The binder covers an exposed β-strand and the neighbouring helix and loop surface of an archaeal Roadblock/LC7 domain-containing protein. All structures here are computed, and every effect on binding comes from a calculation rather than an experiment.

Target sequence: MSILTSAKSAIKGLAEKILYVDDTSVARDQLRVLEDYYSKFYFDTNTDDLQELAGILKKKHFVDSICVSQNNGSMIVSTNGQDLNEAVIGTALFNYIQSEIPKSEAVMIKSKDWFMLYPYEHKIYIVKAPASLSVVELRAIAKDMECFFSKRKK

Starting minibinder: DNELIVIIIEKDGMAFILVFYVDENGENQVRVLEVPADDVDDVLELIDSAESPGELEEILDRLQ

This is the structural model for those sequences.
Amino acid sequence: MSILTSAKSAIKGLAEKILYVDDTSVARDQLRVLEDYYSKFYFDTNTDDLQELAGILKKKHFVDSICVSQNNGSMIVSTNGQDLNEAVIGTALFNYIQSEIPKSEAVMIKSKDWFMLYPYEHKIYIVKAPASLSVVELRAIAKDMECFFSKRKK
Amino acid sequence: DNELIVIIIEKDGMAFILVFYVDENGENQVRVLEVPADDVDDVLELIDSAESPGELEEILDRLQ
């Protein structure tokens, strides 16, 4: 499966929920129009509230939860609000795998659902979803969140 | 109930896939695959297609 195909499926699913959009057979022009429309309409990530941003990204990427933790397990933000277990468990698991396979770029765990761990800018991004995200999509989440952190830290 | 857990660790364009399953004797087993990161989706489809531990082991044997 290509990264572009995965991104289009997520965009189409969100568009159908919000815009009542019928399934389309794709021509290149139709894809470009849909992508332009979707990016303009769907998600304004320009917010001063980290919790609100996490909630927007949760919906944008069609995931069940997003949690960001420091490397020591301290929670920075979670779309679940108060569940510290994700930060502690996700960090502990990632640090263990990192000790066995240094410089791992992503860790994804599939059982009934997906539990995905992505290190970025000295933080660990912990994403739970019913379907897997590519590393590119995980990085997109992390980059959007890091824009917020960069604006706050001069 | 399949007690199947798959852990995928991506590094340098490669993926290490750890498959944790219960065999026909009820014993916990682990298999490790090394595949290109681009092949992960196809490998997972094969693993998910297994209807028994025996089929899973046959698939994993082919993938090694």

The binder's first strand pairs with the target's through backbone hydrogen bonds from binder V6, I8 and E10. Side chains alternate between the two faces of this shared sheet.

## I9N and D12N

What happens with I9N in the first strand and D12N in the following loop? Predicted binding is reduced, and the binder sits differently. I9 nestles against target I97, I101 and V107, whereas N9 only grazes target K103 and E105. N12 loses the backbone hydrogen bond to target E105. Polar asparagine probably suits the hydrophobic patch poorly, though either edit could be responsible.

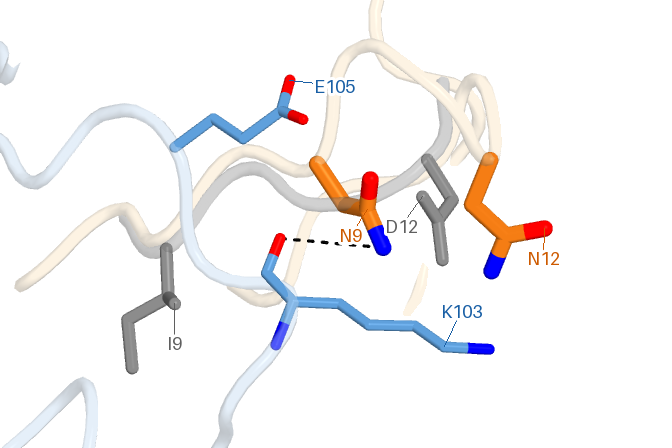
I9N and D12N are shown with target K103 and E105, with old side chains gray, new ones orange and target residues blue. Dashes in these pictures mark polar contacts in a single prediction; the description keeps to bonds found in a majority of the models.

## I8L

Does I8L, a swap between isomers, matter? The design is predicted to bind worse. L8 keeps its backbone bond and packing with target M108 but loses target W114. The binder shifts, and its F16 leaves target I101. Isoleucine branches at the β-carbon, next to the backbone, which may suit this strand better.

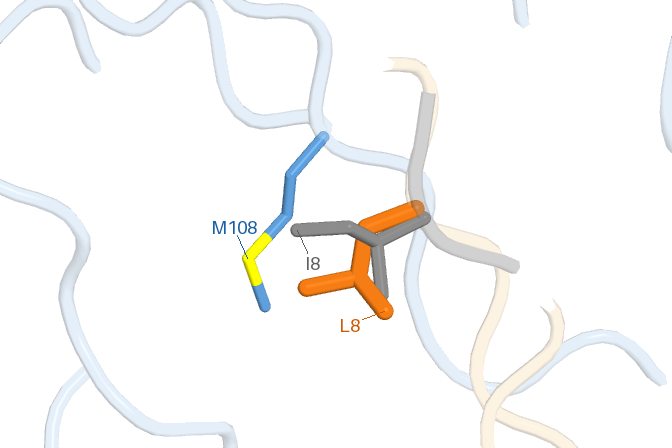
I8L is shown beside target M108.

## I9T and D41E

How does I9T fare with D41E in the first helix? Predicted binding is greatly reduced. T9 retains target I101 but loses I97 and V107, while E41 merely brushes target S134. Threonine is probably too small and polar for the patch, although the two edits are not separated.

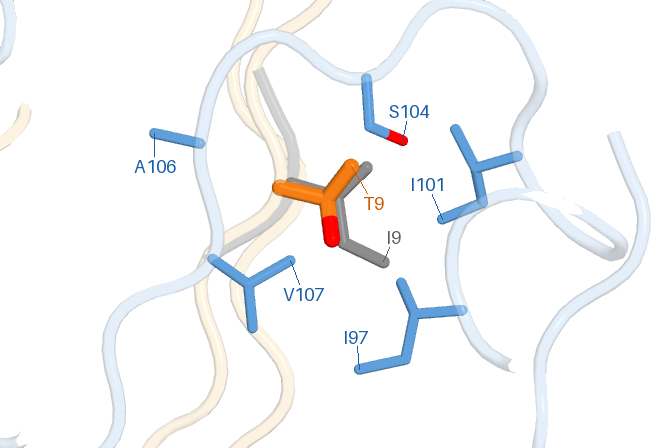
I9T appears with target I97, I101, S104, A106 and V107.

## V6T

What does V6T do earlier in the strand? Predicted binding is essentially unchanged, so the baseline keeps valine. Both β-branched residues make the same backbone hydrogen bond with target K110, an interaction that needs no hydrophobic side chain.

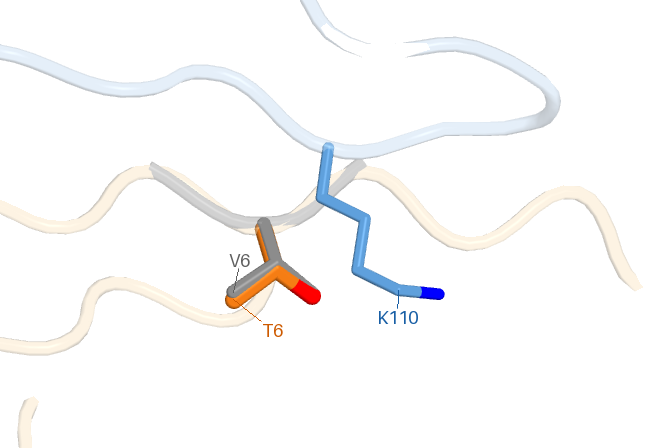
V6T is shown beside target K110.

## I8Q

What follows from placing an amide mid-strand with I8Q? A weaker binder is expected. Q8 still bonds to and rests against target M108, but contact with target W114 disappears. Flexible, polar glutamine seems a poor substitute for a compact hydrophobic group.

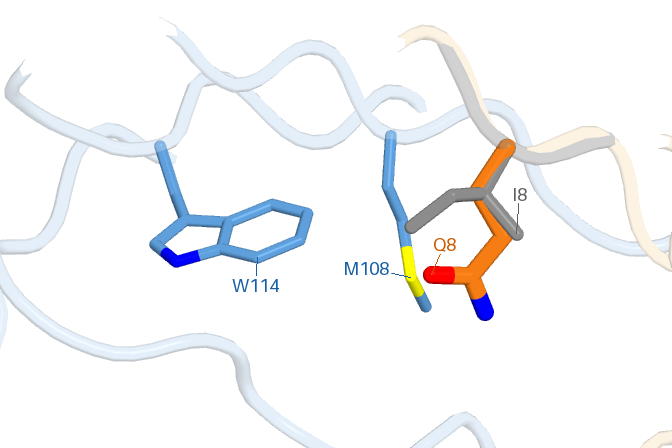
I8Q appears with target M108 and W114.

## F16L and L44M

What about F16L in the second strand with L44M in the first helix? Predicted binding stays about level, and neither edit is kept. The smaller L16 only skims target I101, where F16 makes fuller contact, and M44 lies against target W114 as leucine does. These flanking positions appear to tolerate some hydrophobic variation.

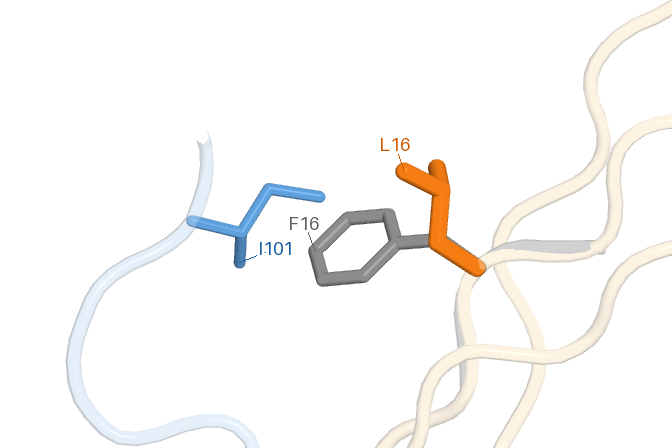
F16L is shown beside target I101.

## I8F

How does the strand respond to an aromatic ring, I8F? The edit is predicted to weaken binding sharply. F8 touches target A106 and M108, but loses W114 and the backbone bond to M108. The binder shifts, and its E10 loses the bond to target A106, suggesting that the bulky ring disturbs strand pairing.

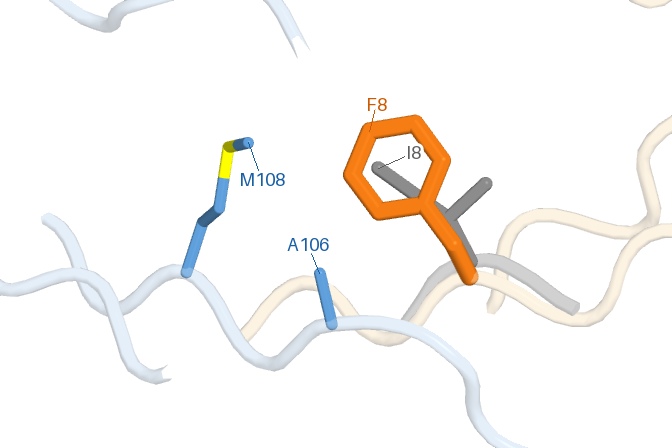
I8F appears with target A106 and M108.

## I8M

What does the unbranched side chain of I8M do? Predicted binding is reduced. M8 holds target M108 but not W114, while binder K11 loses its hydrogen bond to target P102 and binder F16 leaves target I101. Hydrophobicity alone apparently cannot replace isoleucine's shape.

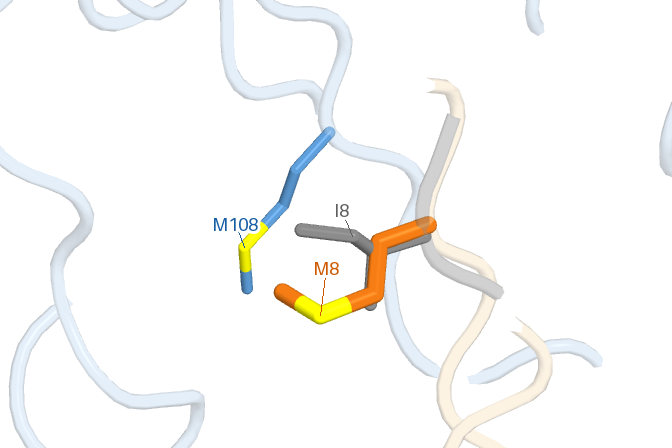
I8M is shown beside target M108.

## F16L and E45D

What if F16L comes with the helix edit E45D? The design is predicted to bind about as well as the baseline, which stays. L16 meets target L4 in place of I101, perhaps an even hydrophobic trade. Binder position 45 has no lasting target contact with either acid.

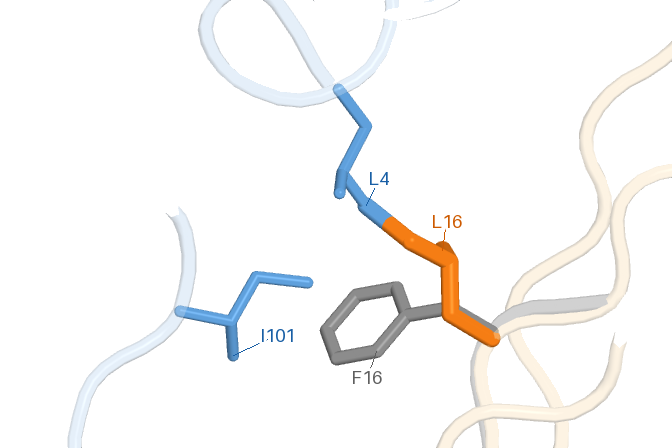
F16L appears with target L4 and I101.

## I9Y

How does I9Y affect the interface? A much weaker binder is expected. It cannot be placed reliably on the target, so its contacts are unknown. Tyrosine may be too large for the space isoleucine fills among target I97, I101 and V107.

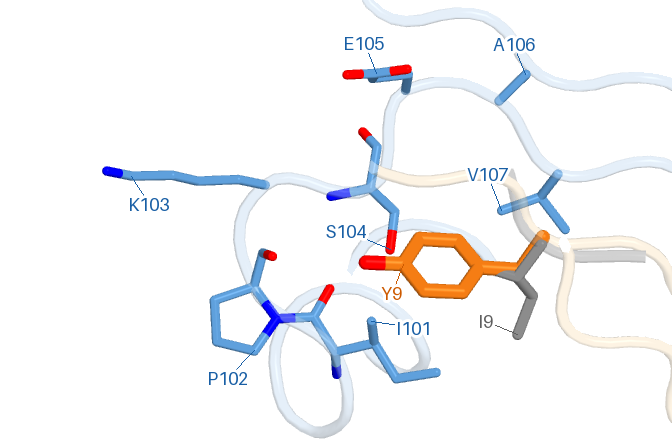
I9Y is overlaid on the earlier pose, beside target residues I101 through V107.

## I8R and E10T

What comes of two edits on one strand face, I8R and E10T? Predicted binding is severely reduced, and no dependable bound arrangement emerges. Charged arginine plausibly fits badly where I8 meets target M108 and W114. However, E10T alters a residue that pairs with target E105 and A106, and may contribute.

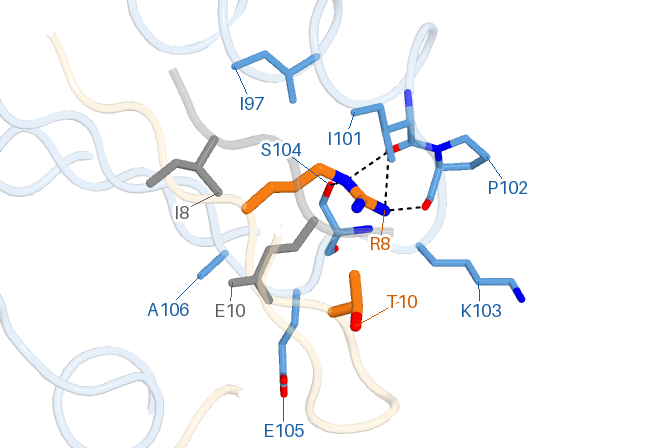
I8R and E10T appear with target I97 and I101 through A106.

## I5Y and I7V

What do I5Y and I7V do on the opposite face? Predicted binding is improved, and both enter the baseline. Where I5 hardly reaches the target, Y5 lies against target E16, L19 and S111 and hydrogen-bonds to E16. V7 keeps target I109 and adds I11, while binder N28 gains target K12. Tyrosine's ring and hydroxyl may suit this partly polar helix surface, but the gain belongs to the pair.

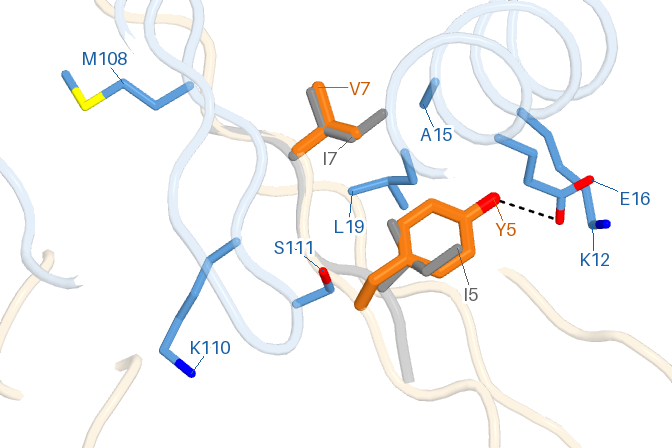
I5Y and I7V appear with target residues including K12, A15, E16, L19 and S111.

## I8M alongside Y5 and V7

How does I8M behave on this baseline? The design is predicted to bind far worse. M8 keeps the backbone bond and touches both target M108 and W114, so losing W114 cannot be the general explanation at this position. Elsewhere, despite some added contacts, binder Y5 loses its bond to target E16, and binder F16 and L18 leave target I101 and I11. Isoleucine may help position the whole sheet.

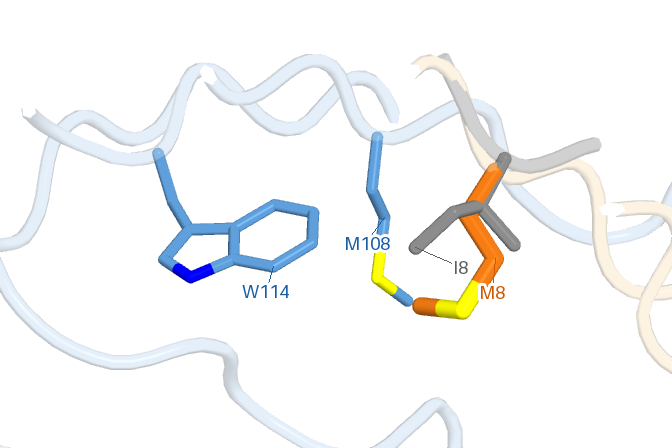
I8M appears with target M108 and W114.

## E10F

What happens when E10F exchanges an acid for a ring? It is predicted to strengthen binding and is carried forward. F10 preserves the backbone bonds to target E105 and A106 and the contact with M108, and adds packing against A106. These nonpolar side chains probably suit phenylalanine better than charged glutamate.

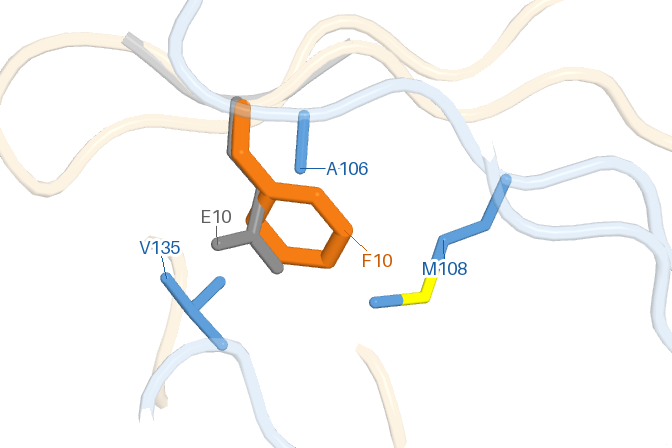
E10F is shown with target A106, M108 and V135.

## V6T alongside Y5, V7 and F10

What does V6T do in this setting? Predicted binding is improved, and T6 joins the baseline. Its backbone bond with target K110 is the same as valine's, while binder I8 gains packing against target M108. The contacts at position 6 do not explain why a previously neutral edit now helps.

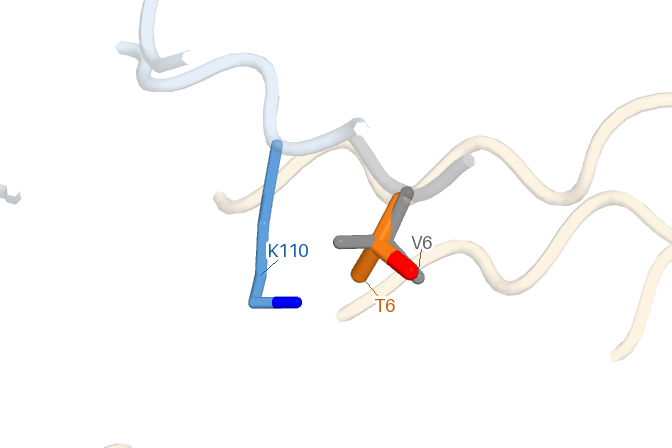
V6T appears beside target K110.

## Y5E and F10K

How do two charged residues, Y5E and F10K, affect the strand? A far weaker binder is expected. E5 retains target S111 but loses L19 and E16, which may repel it. K10 keeps its backbone bonds and target M108 but stops packing against A106. Both rings go together, so their shares of the loss are unknown.

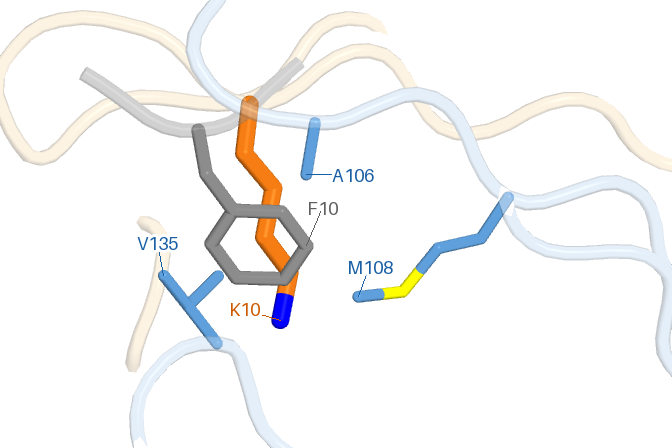
F10K is shown with target A106, M108 and V135.

## F16I and E24D

What results from F16I with the loop edit E24D? Predicted binding is about the same, and neither is adopted. I16 only brushes target I3 and I101, and binder position 24 still has no stable target contact. Binder V32 picks up target M1. Close packing between position 16 and target I101 again seems dispensable.

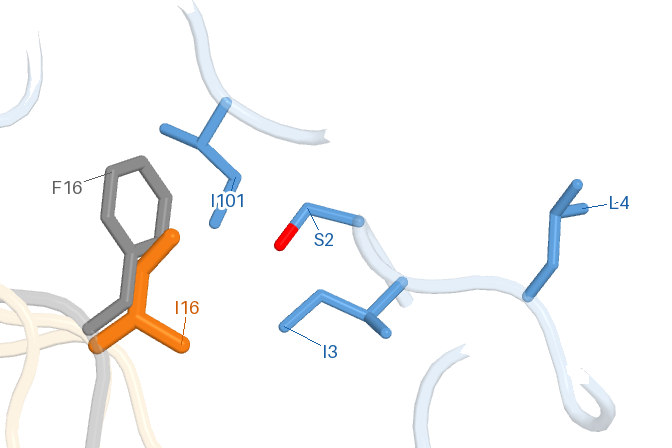
F16I appears with target S2, I3, L4 and I101.

## D12G

What happens when D12G removes a negative charge near target E105? The design is predicted to bind worse. G12 keeps the backbone bond to E105, but the binder shifts and its V7 leaves target I11. Glycine's flexibility may cost more than relieving the repulsion gains.

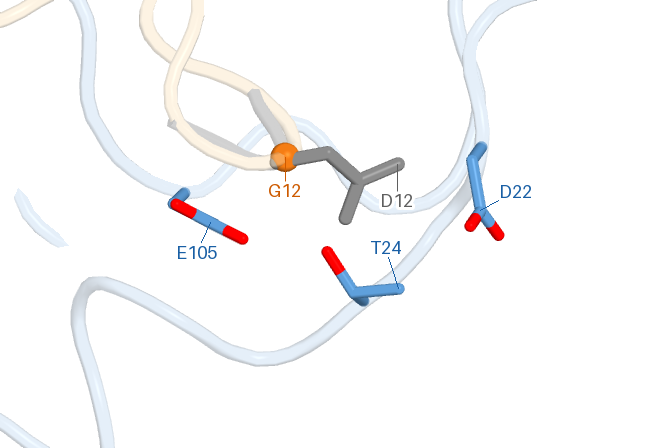
D12G is shown with target D22, T24 and E105.

## What the target wants

The best design carries I5Y, V6T, I7V and E10F, and is predicted to bind far better than the start, with a confidently modelled interface.

Final sequence: DNELYTVIIFKDGMAFILVFYVDENGENQVRVLEVPADDVDDVLELIDSAESPGELEEILDRLQ

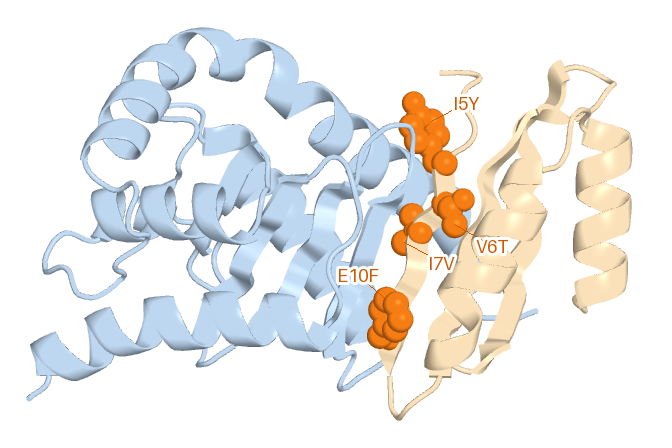
The final complex shows the target in pale blue and the binder in pale orange, with changed side chains as orange spheres.

The predictions favor a binder strand whose positions 6, 8 and 10 pair with the target backbone from E105 to K110. At its centre they favor isoleucine twice: binder I8 against target M108 and W114, and binder I9 against target I97, I101 and V107. Aromatic residues suit the ends, with F10 over target A106 and M108, and Y5, accompanied by V7, reaching target E16 and L19. Threonine is preferred at position 6 once those edits are present, while positions 16 and 44 accept the hydrophobic alternatives tried.

The predictions argue against polar, aromatic or differently shaped replacements for the two central isoleucines, against exchanging both end rings for charged residues, and against glycine at binder position 12.